Nanobody variants against a cyanobacterial SPOR domain-containing protein

The target was a SPOR domain-containing protein from Cyanobacteriota, possibly a single domain of it. Its site combined a helical face with neighbouring strands and loops.

Target sequence: MTYLEKLNPWCIVGLLPNMQNRIVARFRRRSDAEAHLQVLRRLIPSVSFRLIFDVQLGQQNLTA

Starting nanobody (VHH): DVQLVESGGGLVQPGGSLRLSCAASGFTPSILLMSWFRQAPGKEREFIGAIILESGTTYYAVSEKGRFTISRDNSKNTLYLQMNSLRPEDTAVYYCAALAKPYSGGSRKPLYYWGQGTLVTVSS

A model of the two together, with the target as the first chain:
Amino acid sequence: MTYLEKLNPWCIVGLLPNMQNRIVARFRRRSDAEAHLQVLRRLIPSVSFRLIFDVQLGQQNLTA
Amino acid sequence: DVQLVESGGGLVQPGGSLRLSCAASGFTPSILLMSWFRQAPGKEREFIGAIILESGTTYYAVSEKGRFTISRDNSKNTLYLQMNSLRPEDTAVYYCAALAKPYSGGSRKPLYYWGQGTLVTVSS
């Protein structure tokens, strides 16, 4: 996880047919993420989009 | 603002192939995702597929059955739709759309931008 990814912890993921989630976008503010999520769900209803809070991956180097 | 211009539409025989292009310009803020939609006469707009620009991950509507491929030029803001094995029911106006990052310059702007469309007619 890069420094910029740590600054943008609100993450929209989309589910692939093989049941793996993929990151669509990251946002600093939850409200921006929620607004984008609403647009994505309305326009692309065949994909399961979800919002998650993700800050954990970059911290492995910091706990040493 | 963001502008999207589709091109490459036209008349094609059943079983034929066609590649559509979508040129994106004026992007401030950056684009997160680009997508293709279509609308046939008398029908609702239908999602075809999307690509996440950062990762290259693609999503396709289940109904397209693997005949369509989305790609982009890595050095340009150009989205492509390769359509193979075309059928008369693929006749529609095809639209490019883009989901923009929420903000980079202080003002509220639309989250999703649409091109004007390009007509594809599949007929013998």

Numbering ran sequentially along each chain and followed no antibody scheme. The target's helical face presented D32, A35, H36, V39, L40 and L43, its strands G14 to L16 and R22 to F27, and its loops R29, I44, S46 and V47. All structures, and all verdicts on whether a mutation raised, lowered or preserved binding, were computed rather than measured. Each round mutated the working design, meaning the best so far, and was compared with it. Mutations were always in the nanobody.

Round 1. L32→E put an acid in place of a CDR1 leucine that rested on target A25. Against the working design, predicted binding was much weaker, and the mutation was dropped. The variant could not be placed reliably on the target. A carboxylate was probably costly to strip of water beside this largely nonpolar stretch of strand.

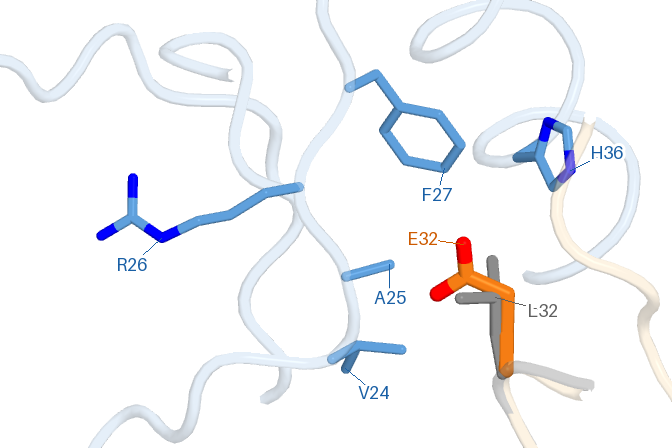
L32→E laid onto the earlier design's pose, with the old side chain in gray, the new one in orange and target V24, A25, R26, F27 and H36 in blue. Only one of the repeated predictions is pictured each time, with dashes for its possible hydrogen bonds; the text follows the consensus of the predictions, so the two can differ.

Round 2. Y59→Q replaced a CDR2 tyrosine that lay against target L16 and V47. According to the structural model, it decreased binding to the target, so Y59 stayed. No dependable arrangement of the complex emerged. A flexible, polar amide may have covered these aliphatic side chains less well than the ring had.

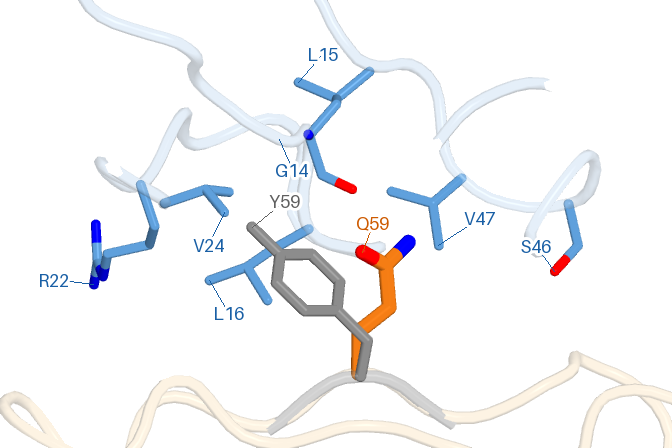
Y59→Q laid onto the earlier design's pose, with target G14, L16, R22 and V47.

Round 3. T58→V in CDR2 came with L99→Y in CDR3. T58 had no consistent partner, while L99 sat against target V39 and L40. The model said the pair greatly weakened the interface, and neither was kept. The binding geometry was uncertain. Tyrosine may have been too bulky against the helix, although its effect could not be separated from that of V58.

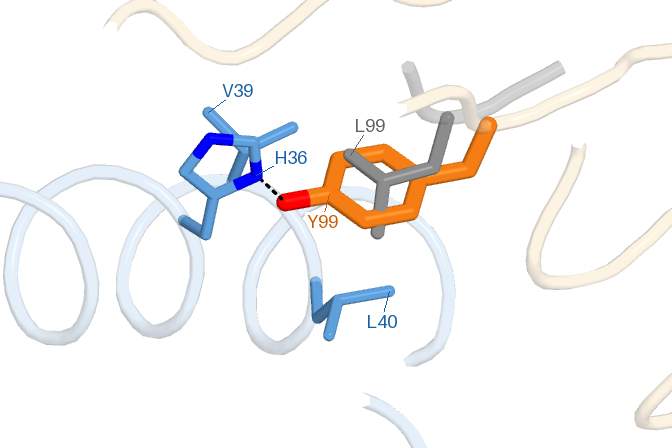
L99→Y with target H36, V39 and L40.

Round 4. L33→G removed a CDR1 side chain that touched target L40, and Y59→V shortened the one spanning target L16 and V47. Predicted binding deteriorated after these mutations, and both were discarded. The new contacts could not be assigned with confidence. Both changes took away nonpolar surface, so either could have been responsible.

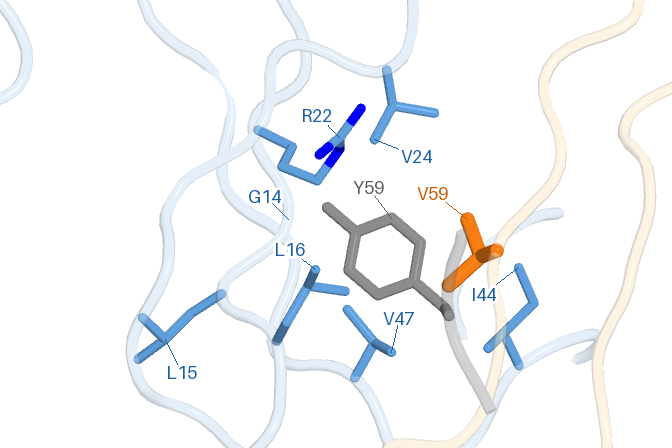
Y59→V with target G14, L16, I44 and V47.

Round 5. Y59→I exchanged the ring on target L16 and V47 for a branched aliphatic side chain. Against the working design, predicted binding was about equivalent, and Y59 was retained. I59 still met L16 but not V47, and nanobody R108 came close to the similarly charged target R29. In this background, a sizeable hydrophobic group on L16 was apparently an adequate substitute.

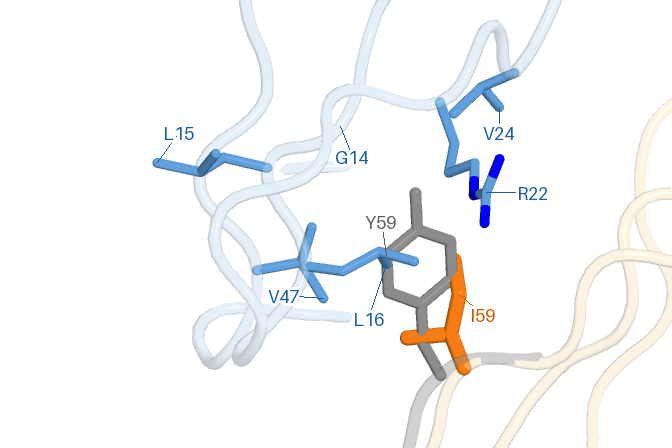
Y59→I with target G14, L16, V24 and V47.

Round 6. A100→Y enlarged a CDR3 alanine that only grazed target H36. According to the structural model, it decreased binding, and alanine stayed. With no trustworthy placement of the variant, contacts offered no explanation. The large ring may have disturbed the shape of CDR3.

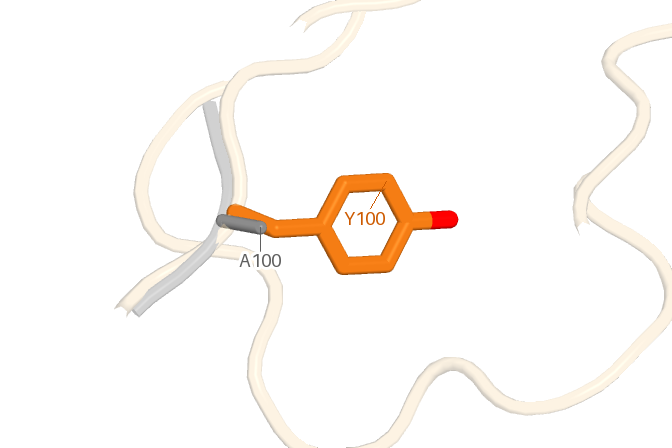
A100→Y, with no target residue close enough to be drawn.

Round 7. L32→Y introduced a phenol ring where leucine had touched target A25. The model said it greatly strengthened the interface, and the variant became the working design. Y32 lay against target V24, A25, F27 and H36 and formed a hydrogen bond to H36. Tyrosine probably suited this junction of strand and helix because it could cover the nonpolar surface while also offering the histidine a polar partner.

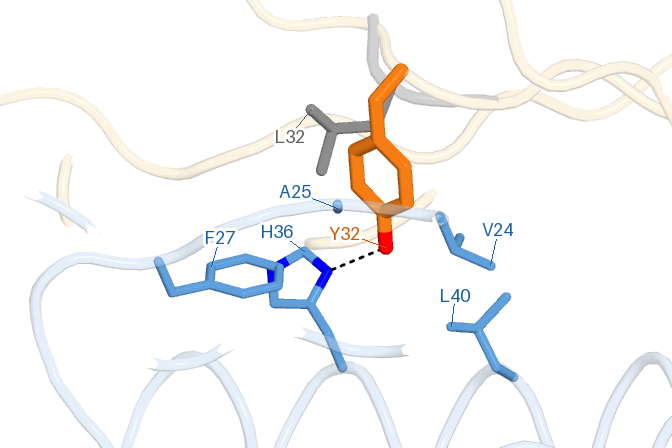
L32→Y with target V24, A25, F27, H36 and L40.

Round 8. L33→P altered the next CDR1 residue, which now rested on target I44. Predicted binding deteriorated sharply, and L33 was kept. The model found no convincing bound position. Proline lacks leucine's reach and restricts the backbone, so it may have both lost the hydrophobic contact and displaced the neighbouring Y32.

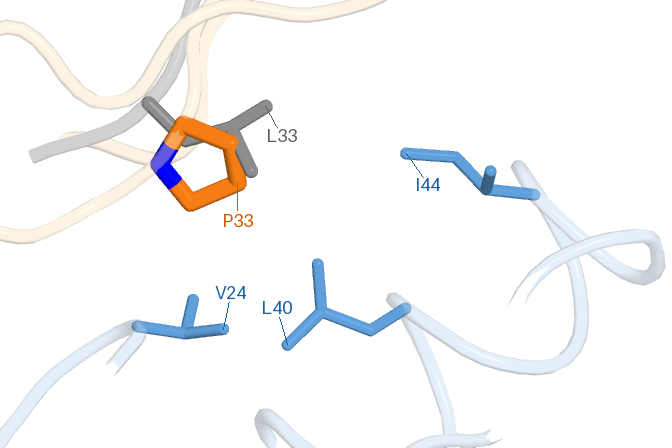
L33→P laid onto the earlier design's pose, with target V24, L40 and I44.

Round 9. A50→V in CDR2 was paired with K101→M in CDR3. A50 had brushed target I44, and K101 had skimmed target A25, R26, F27 and H36. Against the working design, the pair was predicted to bind more weakly and was set aside. V50 pressed on I44 and M101 on F27, so the closer packing did not explain the result. Losing lysine's amine near the target strand may have mattered, but neither mutation was tested alone.

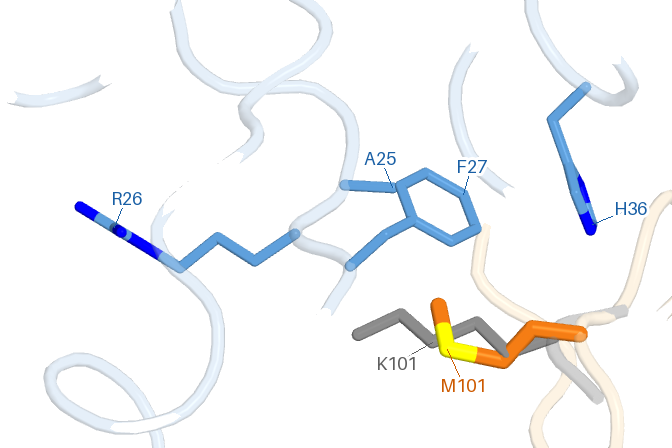
K101→M with target A25, R26, F27 and H36.

Round 10. Y32→H substituted a smaller ring for the tyrosine that covered target V24, A25, F27 and H36 and hydrogen-bonded to H36. According to the structural model, it greatly decreased binding, so Y32 remained. The complex was too uncertain to interpret. Aromatic character alone seemed insufficient, perhaps because the shorter, more polar histidine could not bridge strand and helix.

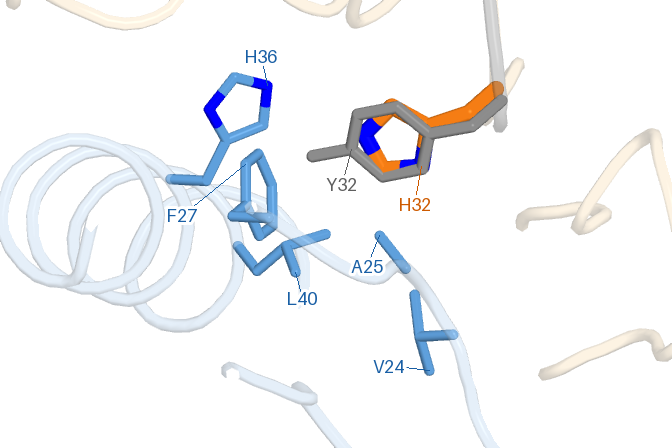
Y32→H with target V24, A25, F27, H36 and L40.

Round 11. Y32→P removed the same ring and its hydrogen bond, while K101→Q neutralized the lysine lying loosely along target A25 to F27 and H36. The model said the pair severely weakened the interface, and it was rejected. No reliable contacts could be read. Given round 10, the loss of tyrosine was a plausible main cause, though Q101 may have contributed.

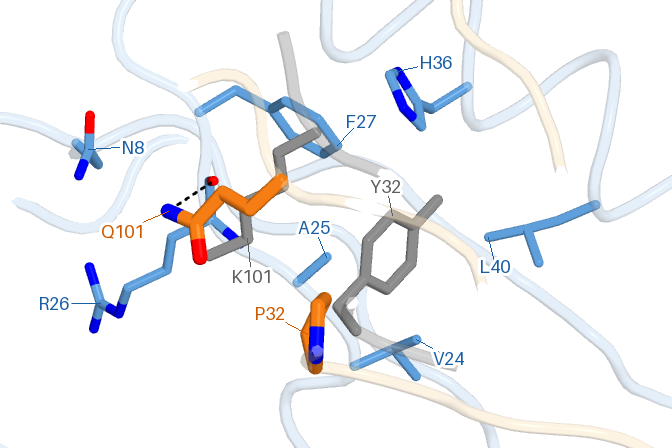
Y32→P and K101→Q with target V24, A25, R26, F27 and H36.

Round 12. P102→V replaced a CDR3 proline that by now made only glancing contact with target F27, D32 and H36. Predicted binding improved, and V102 was carried forward. The valine had no lasting target contact of its own. Around it, nanobody K101 settled against target H36, and the backbones of nanobody G106 and R108 gained hydrogen bonds to target R29 and D32, respectively. Nanobody Y32 lost its contact with target F27. The benefit was probably indirect, with removal of the proline ring letting CDR3 fit the helix better.

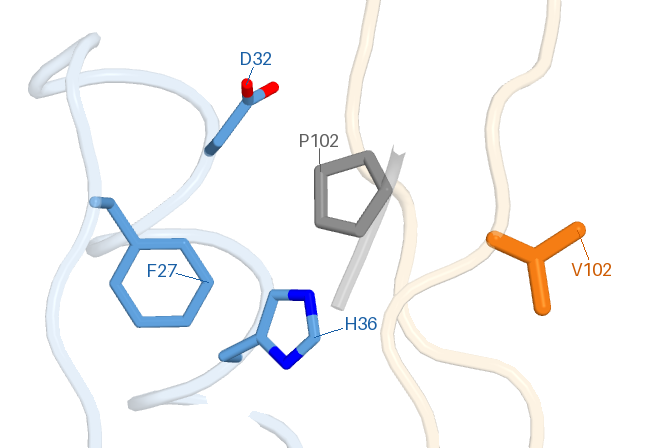
P102→V with target F27, D32 and H36.

Round 13. Y59→L changed a tyrosine that now touched target G14, L16 and V47 and hydrogen-bonded to the G14 backbone. Against the working design, predicted binding was weaker, and Y59 stayed. Leucine reached only L16. Isoleucine had been tolerated in round 5, possibly because of its different shape or because tyrosine had not then formed the hydrogen bond, leaving less to lose.

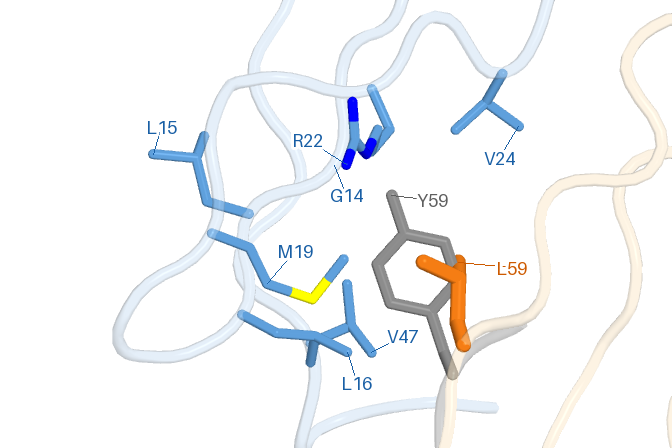
Y59→L with target G14, L16, R22 and V47.

Round 14. R108→N removed the charge from a CDR3 residue whose backbone hydrogen-bonded to target D32 and H36. According to the structural model, it left binding essentially unaffected, and it was not adopted. N108 made the same bonds, which suggested that the main chain mattered here and that arginine's charge was dispensable.

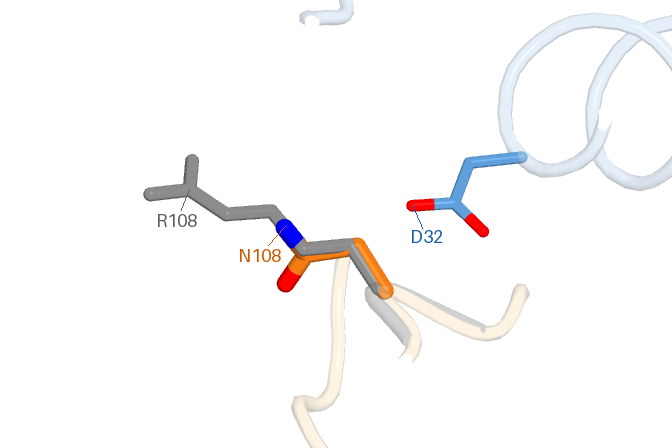
R108→N with target D32.

Round 15. R108→F and Y112→L changed CDR3 together. R108 had held target D32 and H36 through its backbone, and Y112 had leaned on target L43. The model said the pair strengthened the interface, and both entered the working design. F108 preserved the backbone bonds, L112 stayed on L43, and nanobody framework residue W114 regained contact with L43. The smaller leucine may have made room for the tryptophan, but the gain could not be assigned to either mutation.

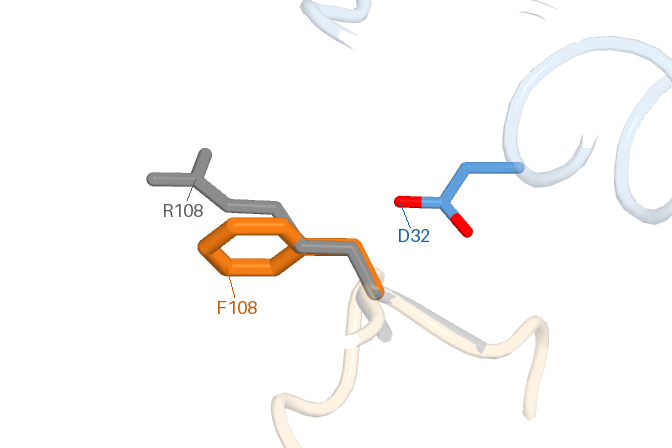
R108→F with target D32.

Round 16. F108→Y added a hydroxyl to the residue whose backbone bonded to target D32 and H36, and P110→L replaced a CDR3 proline seated on target A35, H36 and V39. Predicted binding deteriorated, and the pair was dropped. Y108 kept the bonds and added contact with target F27 and D32, while L110 touched H36 and V39 but missed A35. Nanobody L99 also came away from target V39, and K101 from target H36. Proline's compact ring may have held the loop against the helix, although Y108 could have shared in the loss.

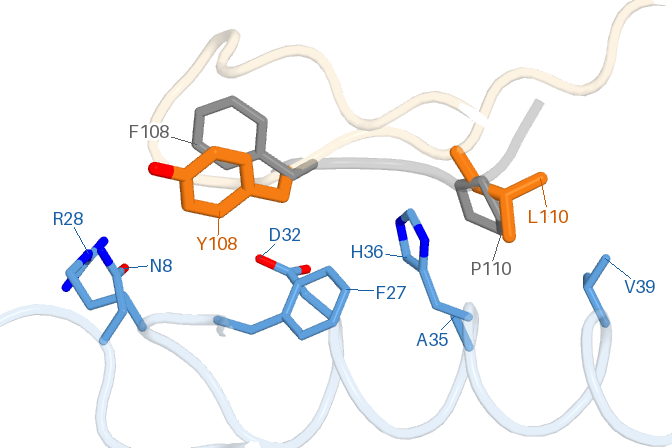
F108→Y and P110→L with target F27, D32, A35, H36 and V39.

Round 17. Y32→E and L33→F altered adjacent CDR1 residues. Y32 had covered target V24, A25 and H36 with a hydrogen bond to H36, and L33 had touched target I44. Against the working design, predicted binding was much weaker, and neither was kept. E32 still bonded to H36 but lost the ring's packing, while F33 reached target V24, L40 and I44. Nanobody S35 gained contact with target L43, including a hydrogen bond to its backbone, and nanobody F47 met target P45. In CDR2, however, T57 left target R22 and Y59 lost its hold on target G14. Together with round 1, this suggested that a hydrogen bond could not replace nonpolar bulk at position 32, though F33 may also have shifted the nanobody.

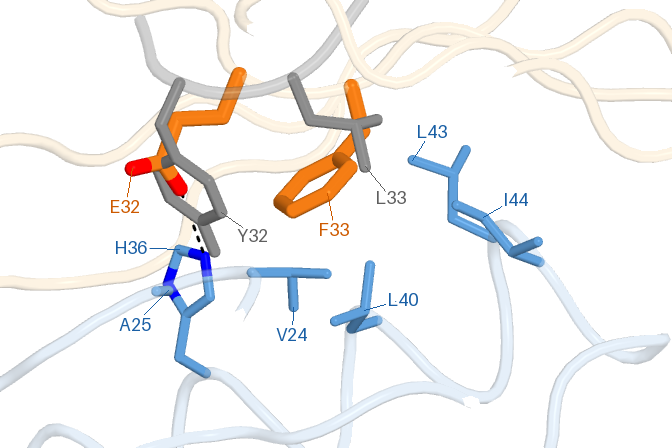
Y32→E and L33→F with target V24, A25, H36, L40, L43 and I44.

Round 18. G106→L gave a side chain to a CDR3 glycine that was in only faint contact with target R29. According to the structural model, binding was largely unaffected, and glycine stayed. L106 hydrogen-bonded to R29 through its backbone, as glycine had in round 12. The added side chain apparently found no useful surface to cover.

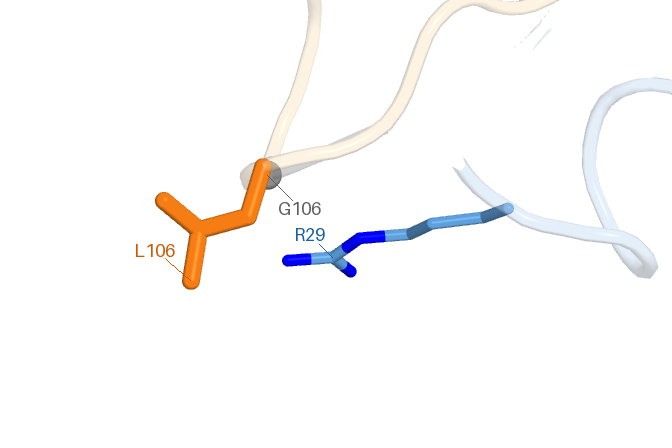
G106→L with target R29.

Round 19. I52→K placed a charge where a CDR2 isoleucine touched target V24. Y59→F removed the hydroxyl from the ring that lay on target G14, L16 and V47 and bonded to the G14 backbone. The model said the pair weakened the interface, and it was not kept. K52 touched target I23 and V24 and hydrogen-bonded to the I23 backbone, whereas F59 retained only L16. Nanobody L33 moved from target I44 to V24, and nanobody V62 and F108 picked up target P17 and D32, respectively. The reduced contact at position 59 echoed round 13, but partly burying a lysine could also have carried a cost.

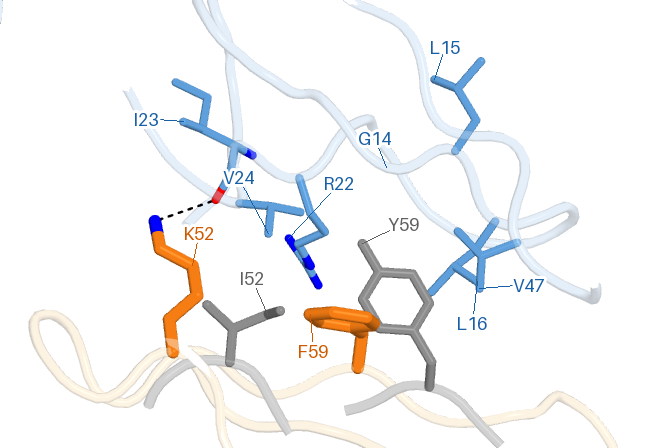
I52→K and Y59→F with target G14, L16, I23, V24 and V47.

The best design overall came from round 15 and carried L32→Y, P102→V, R108→F and Y112→L. It was predicted to bind far better than the starting nanobody, and its interface was modelled with confidence.

Final nanobody: DVQLVESGGGLVQPGGSLRLSCAASGFTPSIYLMSWFRQAPGKEREFIGAIILESGTTYYAVSEKGRFTISRDNSKNTLYLQMNSLRPEDTAVYYCAALAKVYSGGSFKPLLYWGQGTLVTVSS

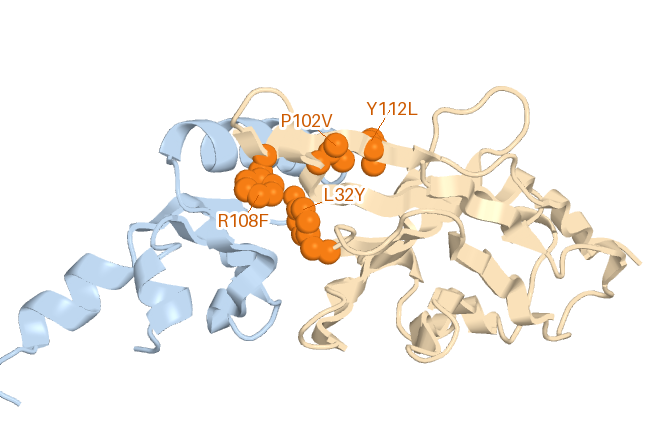
The whole final complex, with the target in pale blue, the nanobody in pale orange and the side chains that differ from the start as orange spheres.

Against this target, the predictions favored broad nonpolar coverage supported by well-placed hydrogen bonds. The clearest preference was for tyrosine at nanobody position 32, spanning target V24, A25 and H36 and bonding to the histidine. Tyrosine was also favored at position 59, where it covered target L16 and V47 and reached the G14 backbone, although isoleucine matched it in the starting background. Hydrophobic nanobody residues made up much of the remaining interface: L99 on target V39 and L40, L33 and F47 on target I44, I52 on target V24, and F37, L112 and W114 around target L43. Most of these were never varied alone.

In CDR3, the predictions seemed to favor a loop that could lie along the helix. Valine was preferred to proline at 102, with P110 seated on target A35, H36 and V39, and K101 touching target F27 and H36 while bonding to the R26 backbone. Positions 106 and 108 interacted mainly through their backbones and tolerated quite different side chains.

The predictions argued against glutamate or histidine at nanobody position 32, proline at 33, glutamine or leucine at 59, and tyrosine at 100. Replacements for L99, K101 and P110 were disfavored too, but only in paired mutations. New contacts elsewhere did not rescue predicted binding in variants that gave up Y32 or P110.